Mutating a minibinder against an F5/8 type C domain

A binding site made of loops poses a mixed chemical problem. Exposed aromatic rings offer surface to bury, but the hydroxyl groups, charges and backbone amides among them need hydrogen-bond partners once water is displaced. The target here, an F5/8 type C domain-containing protein from Nematostella vectensis, presented such a site to a 68-residue, three-helix minibinder. All structures were modelled, and every statement about binding is a prediction drawn from those models, not a measurement.

Target sequence: MRLNVILTEEARALGMEDYRIKDDQITQSSYYFDYYMGKYARLNLDANSTSPRAWIAHGSDHEKWIQIDLKRLVIVTKVQTQGSTGADNWITSFTISYSLDGTNWSVYQEGGVDKVFVGVTHNHQVVDTVLSQPIKTKLLRITTVTCHFSCALRLEVYGYDAD

Starting binder: DDDDVPTPDELVAQMQAYLAILLEYLRTGDASTEDGRLFAKMTRAEAEQDAANFQRQLAQQAERRRRQ

The predicted pose of the binder on its target:
């Protein structure tokens, strides 16, 4: 059996947690209150808060997506997901979609079928979702499929620049 | 200024205000008002669940206050 070892560009956090992804790069389909906007969907934000903090999609919203405009062509290899601080709100499953132009979107698939990823089981847990087929894209959406109570999300995106 | 974290009292006030207009919507079914339009795409079951979620959250915040 022949083993091929391919050295690729080292994947790294793209900047949700440390604000390299700026607030104006983040949009959402809905939110309850201003401090639940998508710009607060930063991994580990307010980690010690007893108040709920995250992006929280409005209960009337049947789209329930958050979008990151990476502003450049990126190879996305992994996302991390987390629920809210302070309260029992989190997503339990989600899909990923991507676009080069913000108009034409593809849903990430495995085996020709839209992949539904497992979310978290409690609010502070960080779940790694490794993409078996990394996504070359400029924009990324995470769309909520199922939730525990309210659909709350904090996240990070991993990858590297596409050259 | 990325740390705009509400105080517990500020969050409770926002949750109470939201719950009040949601409960009024559940009583009247009137989606034509400015407040009622927030709920127009919800089924009744979805609105009832949303209200229960906020009632639960408010009860948790009240319990924390009793311990302080």

In the starting model, binder residues Pro6, Leu11, Gln14 and Tyr18 lay along the target's Tyr35, Phe33, Tyr32 and His58. The binder's third helix, from Glu46 to Arg64, met Tyr32 and Phe33 as well as several neighboring loops. Each variant was made from, and compared with, the best design so far, called the template. All mutations were in the binder.

1. D50L/Q60R was expected to reduce affinity greatly. In helix 3, Asp50 had packed against the target's Tyr32 and hydrogen-bonded to it, while Gln60 only grazed the target's Asp88. Leucine cannot make that hydrogen bond, which may explain the loss, but the variant could not be placed reliably and the two mutations were not separated.

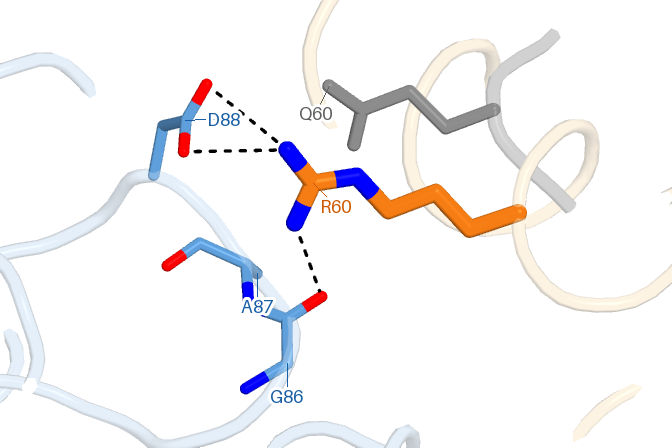
Q60R beside the target's Gly86, Ala87 and Asp88, with the old side chain gray, the new one orange and target residues blue. Each close-up shows one of several predicted models, with close polar atoms joined by dashes; the description keeps to bonds found in a majority of the models.

2. D2W/Q61L left computed binding about the same. Asp2, in the N-terminal loop, had brushed the target's Tyr40, and Gln61, in helix 3, its Thr50. Neither replacement found a steady partner, so the added hydrophobic surface apparently went unused. Elsewhere, the binder's Gln60 gained packing on the target's Asp88, while its Leu11 and Arg64 lost packing on Ser51 and Thr50, respectively.

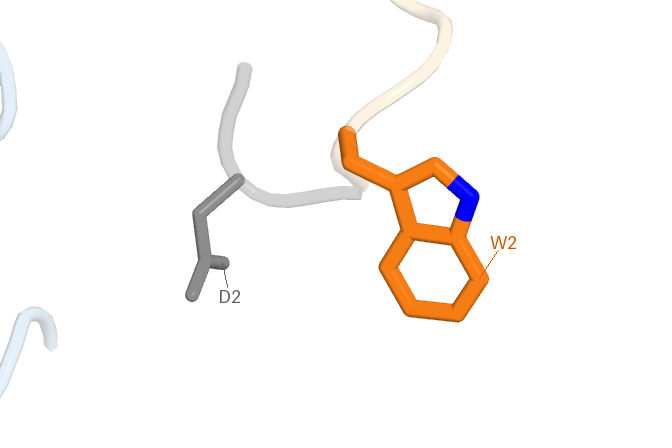
D2W, with the old binder laid onto the new pose and no target residue near enough to draw.

3. P8S made no appreciable difference to predicted binding. At this helix 1 position, proline and serine alike made only glancing contact with the target's Ser51. A hydrogen bond appeared between the binder's Gln61 and the backbone of the target's Gly86, but the starting design remained the template.

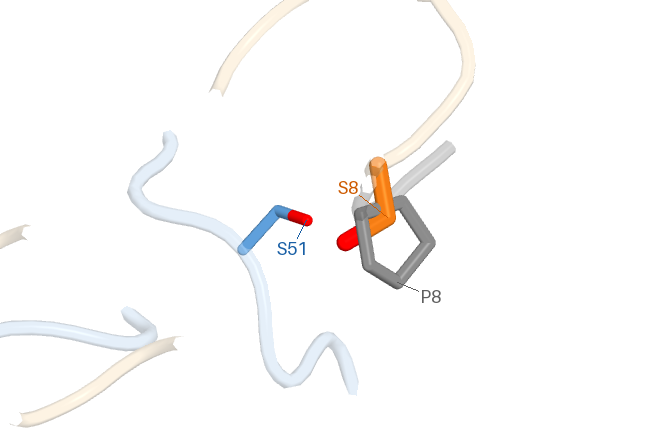
P8S next to the target's Ser51.

4. D50N/R56Y was computed to be roughly neutral. In helix 3, Asn50 kept the hydrogen bond to the target's Tyr32, though not the packing. Tyr56 lay against the target's Phe149, as arginine had, and added packing and a hydrogen bond with Asp88. The backbone of binder Lys41 also bonded to the target's His62. Together with variant 1, this suggested that hydrogen bonding mattered more than charge at position 50.

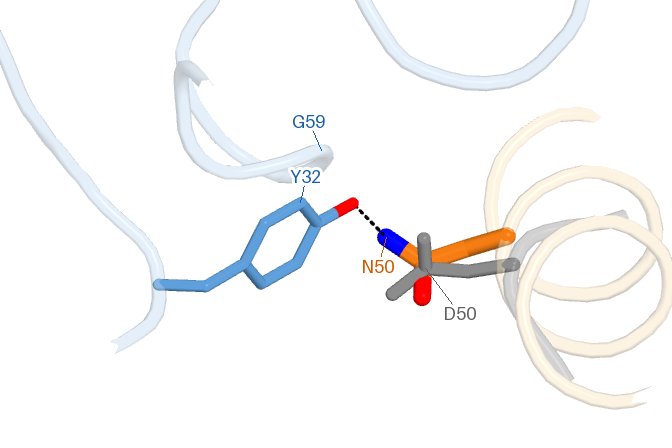
D50N with the target's Tyr32 and Gly59.

5. With Y18V/F54L, predicted binding was much weaker. Tyr18 in helix 1 and Phe54 in helix 3 had both packed on the target's Tyr32 and Phe33, and Tyr18 had also packed on and hydrogen-bonded to His58. No dependable binding arrangement emerged for the variant. The smaller aliphatic side chains probably could not replace this cluster of rings, although the share of each mutation was unknown.

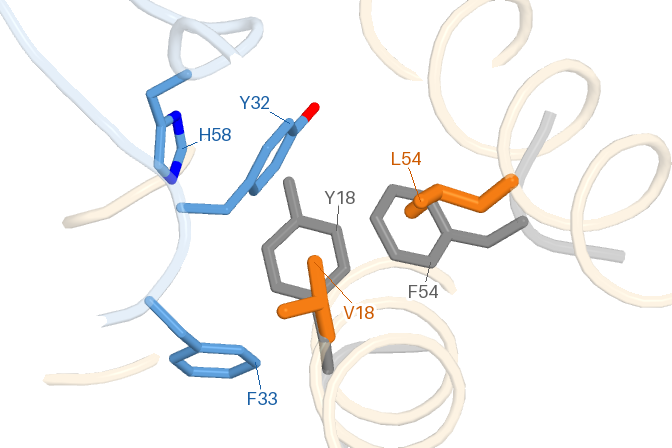
Y18V/F54L with the target's Tyr32, Phe33 and His58.

6. R64G left the modelled interface about as favorable as before. Near the end of helix 3, Arg64 had packed on the target's Thr50 and hydrogen-bonded to the backbone of Thr50 and Gly86; glycine scarcely reached Thr50. Exposed hydrogen bonds from a flexible side chain compete with water, which may be why these were dispensable.

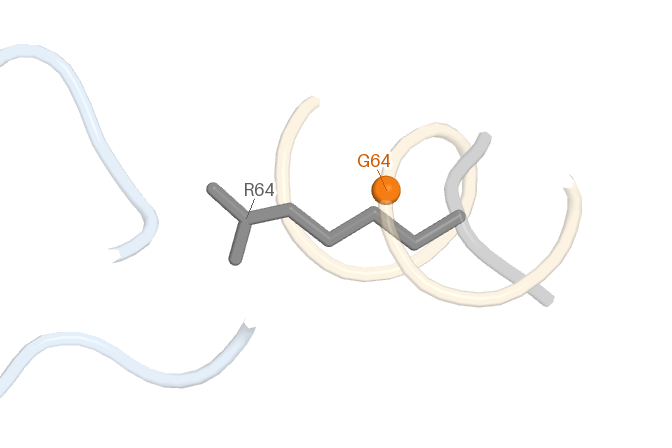
R64G, with the old binder superposed on the new pose and no target residue close enough to show.

7. F54S sent computed binding sharply down. A small polar side chain replaced the ring that had rested on the target's Tyr32 and Phe33, and the model no longer settled on a trustworthy pose. Because the mutation stood alone, it tied the loss to position 54, most plausibly through the missing aromatic packing.

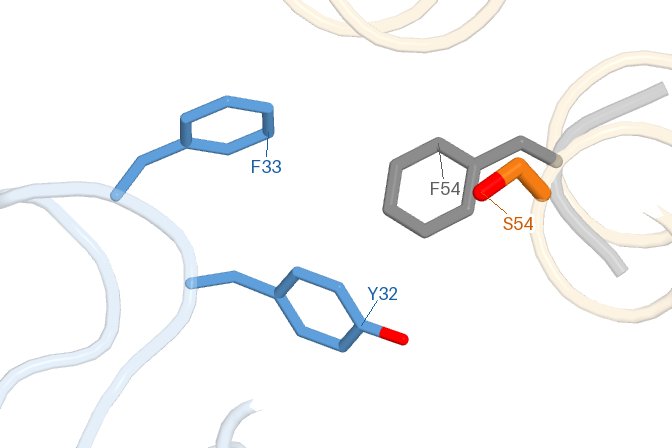
F54S facing the target's Tyr32 and Phe33.

8. Y18P/R56Y was computed to be highly unfavorable, and the binder's placement became uncertain. Proline removed the ring and hydroxyl with which Tyr18 had engaged the target's Tyr32, Phe33 and His58, and it would also be expected to distort helix 1. R56Y, opposite the target's Phe149, had been tolerated in variant 4, making Y18P the likelier cause.

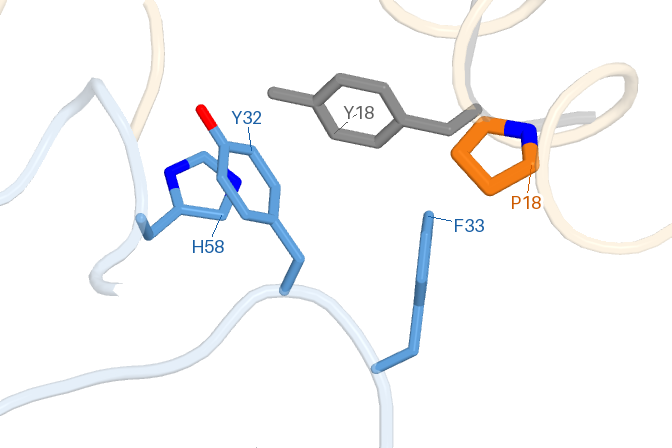
Y18P with the target's Tyr32, Phe33 and His58, the variant laid onto the earlier design's pose.

9. Under K41A/N53L, the modelled interface deteriorated. Lys41 in helix 2 had only skimmed the target's Ser60 and His62, whereas Asn53 in helix 3 had packed on its Phe149. Leucine might seem a natural partner for that ring, but the variant gave no reliable pose. The contacts did not reveal which mutation was responsible.

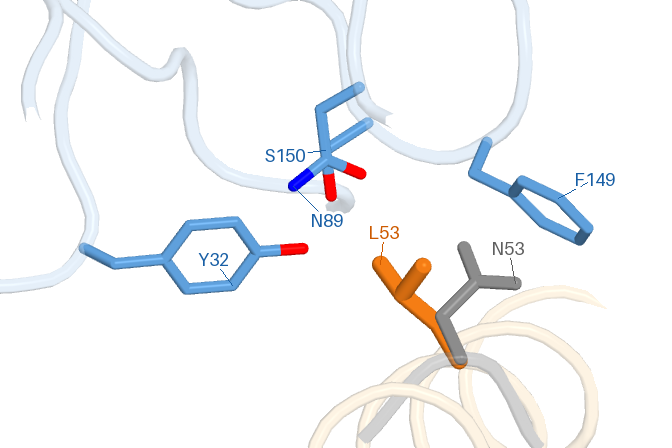
N53L among the target's Tyr32, Asn89, Phe149 and Ser150.

10. D3Y/Q14S was expected to leave affinity essentially unchanged. In the N-terminal loop, Asp3 had lacked a steady partner, and Tyr3 packed on the target's Tyr19. In helix 1, Gln14 had packed on the target's Phe33 and Tyr35; serine kept the first contact and exchanged the second for a hydrogen bond. A small polar residue thus seemed acceptable there, unless the new tyrosine masked a cost.

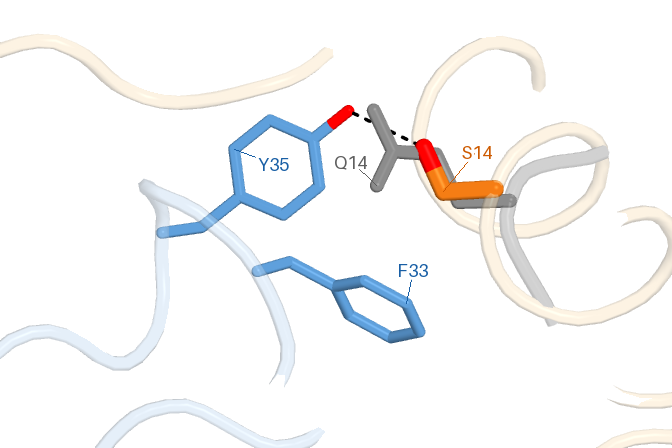
Q14S beside the target's Phe33 and Tyr35.

11. After D2I, computed binding held about level. The slight contact of Asp2 with the target's Tyr40 disappeared, and isoleucine formed nothing lasting in its place. As in variant 2, a hydrophobic side chain at this loop position offered no evident benefit.

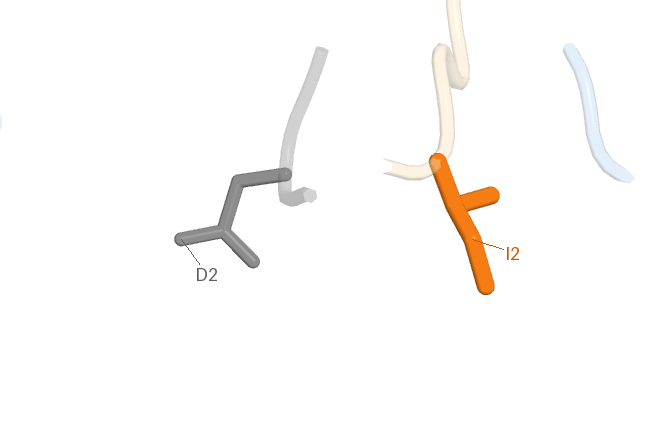
D2I, with the old binder laid onto the new pose and no target residue within drawing range.

12. Q57G was expected to enhance affinity, and the variant became the template. Gln57 in helix 3 had lightly touched the target's Pro52, Ala87 and Asn89, while glycine made no steady contact. Glycine usually costs helix stability, so the gain was not an obvious one. Removing a poorly fitting side chain may have let the helix settle against these loops, but the contacts did not establish this.

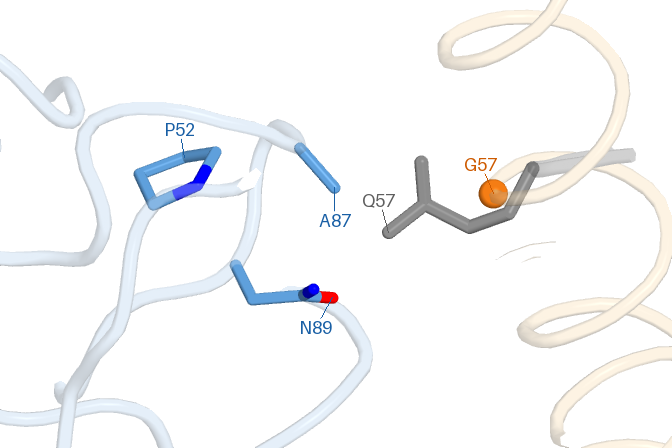
Q57G opposite the target's Pro52, Ala87 and Asn89.

13. Predicted binding was weaker with F54I. Isoleucine did not maintain the packing of Phe54 on the target's Tyr32 and Phe33, and the binder's Arg64 also lost its packing on the target's Thr50. Hydrophobicity alone was apparently insufficient: the reach and flat face of the ring seemed to matter.

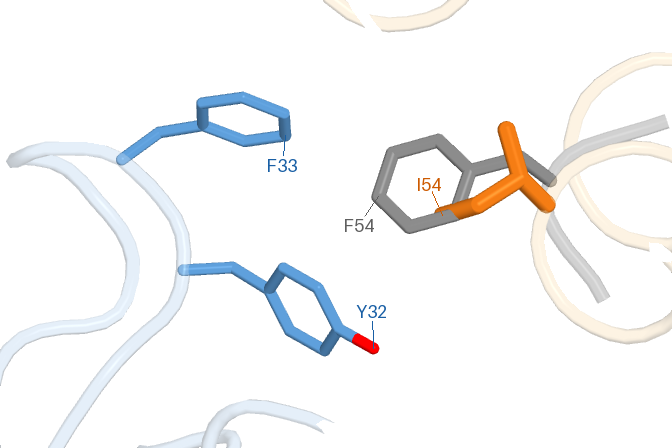
F54I with the target's Tyr32 and Phe33.

14. L11F/Q14F was expected to reduce affinity severely. In the template's helix 1, Leu11 packed on the target's Tyr35 and Ser51, and Gln14 packed on Phe33 and Tyr35 and now also hydrogen-bonded to Tyr35. The variant could not be positioned with confidence. Two new rings a helical turn apart may have crowded Tyr35, and phenylalanine at position 14 could not supply the hydrogen bond.

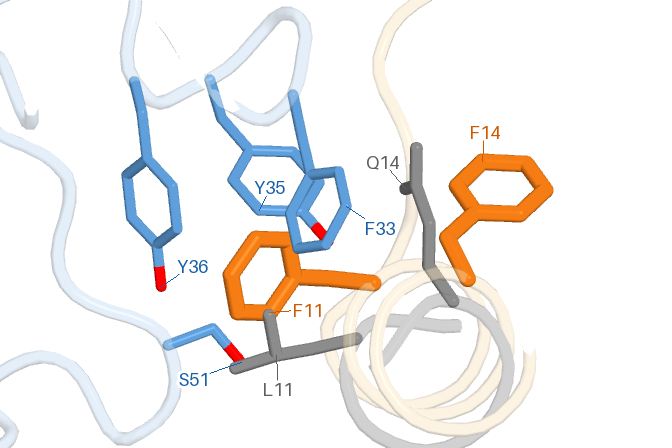
L11F/Q14F overlaid on the earlier design's pose, with the target's Phe33, Tyr35, Tyr36 and Ser51.

15. With L11F/E48L, computed binding went up, and both mutations were carried forward. Phe11 kept the packing on the target's Tyr35 and reached Pro52 and Gly86 in place of Ser51. Position 48, in helix 3, had no steady target contact before or after. The binder's Pro6 gained packing on Pro52 and its Gln61 a hydrogen bond to the Gly86 backbone, while its Asn53 lost a hydrogen bond to the target's Ser150 and its Arg64 lost packing on Gly86. The larger ring was the more evident source of the gain, though it was not tested alone. Its acceptance here pointed to Q14F, or the pairing of rings, as the difficulty in variant 14.

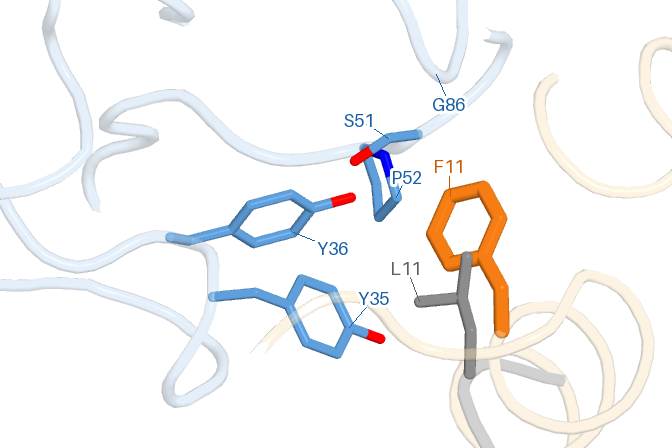
L11F among the target's Tyr35, Tyr36, Ser51, Pro52 and Gly86.

16. The modelled interface improved with E24D/D35Q, which became the template. Neither position 24 in helix 1 nor position 35 in helix 2 contacted the target steadily, before or after. The only new contact was packing of the binder's Gln60 on the target's Ala87. An indirect effect on helix arrangement or charge was possible, but the contacts left the gain largely unexplained.

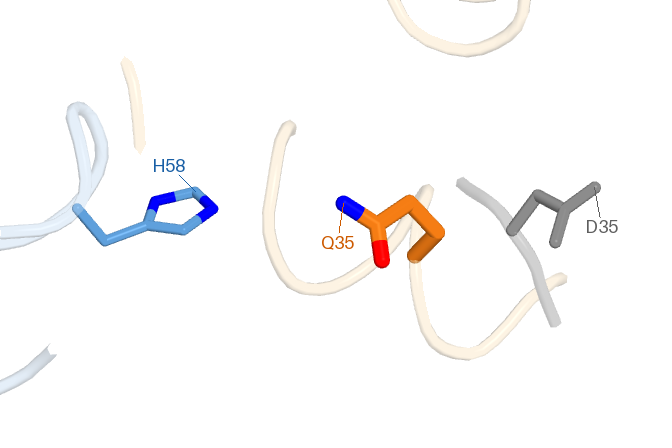
D35Q near the target's His58.

17. M15F was computed to be unfavorable. Met15 in helix 1 had just reached the target's Phe33, and phenylalanine packed on both Phe33 and Tyr36. The binder's Pro6 gained a backbone hydrogen bond to the target's Ser51, and its Arg64 regained packing on Gly86. However, binder Phe11 lost its packing on Tyr35, Pro6 left Pro52, and a salt bridge between binder Asp2 and target Arg53 broke. The extra ring seemed to displace contacts worth more than those it added.

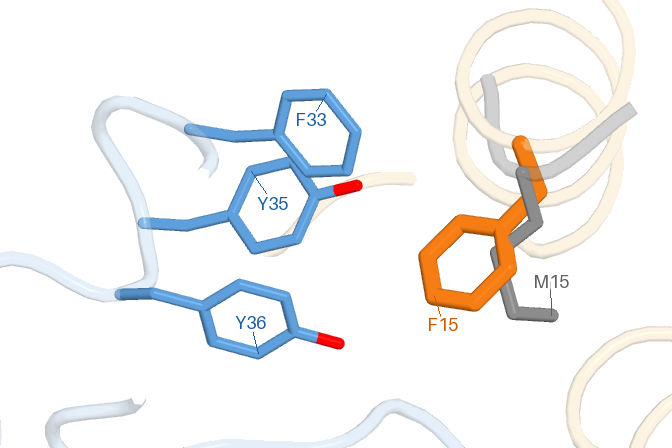
M15F against the target's Phe33, Tyr35 and Tyr36.

18. Predicted binding was far weaker for D4G/F54L, which yielded no credible pose. Asp4 in the N-terminal loop had packed on and hydrogen-bonded to the target's Tyr40, and Phe54 had again rested on Tyr32 and Phe33. Earlier results at position 54 made F54L the main suspect, although a cost from D4G could not be excluded.

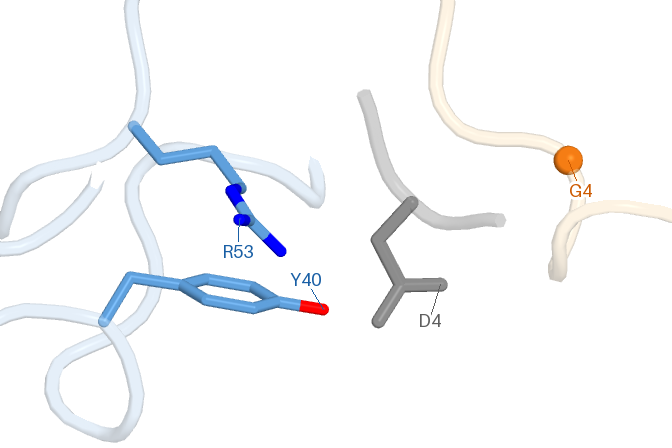
D4G with the target's Tyr40 and Arg53, the variant superposed on the earlier design's pose.

The best design overall was variant 16, carrying L11F/E24D/D35Q/E48L/Q57G. Its predicted binding was far stronger than that of the starting design, and its interface was modelled with confidence.

Final binder: DDDDVPTPDEFVAQMQAYLAILLDYLRTGDASTEQGRLFAKMTRAEALQDAANFQRGLAQQAERRRRQ

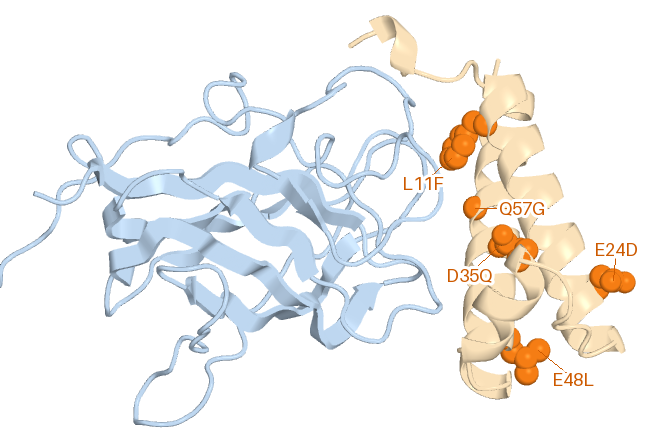
The final complex, with the target pale blue, the binder pale orange and the side chains that differ from the start shown as orange spheres.

For this target, the predictions favored an aromatic center against its Tyr32 and Phe33. The evidence was firmest for binder Phe54, since every variant replacing it lost predicted affinity. Tyr18, which also hydrogen-bonded to the target's His58, appeared important too, though it was never mutated alone. Around this center, the models favored a hydrogen-bonding side chain at position 50 for the target's Tyr32, a polar one at position 14 for its Tyr35, and phenylalanine at position 11 against its Tyr35, Pro52 and Gly86. Glycine was preferred to glutamine at position 57.

At the rim of the final model, binder Asp2 and Asp4 met the target's Arg53 and Tyr40, Asn53 and Arg56 lay on its Phe149, and Gln60, Gln61 and Arg64 engaged its Thr85–Asp88 loop. Such contacts were not all essential, as the early mutations at positions 2 and 64 suggested. The predictions argued against smaller side chains in the aromatic center, against a further ring at position 15 and probably at 14, and against assuming that added hydrophobic contact would improve the fit.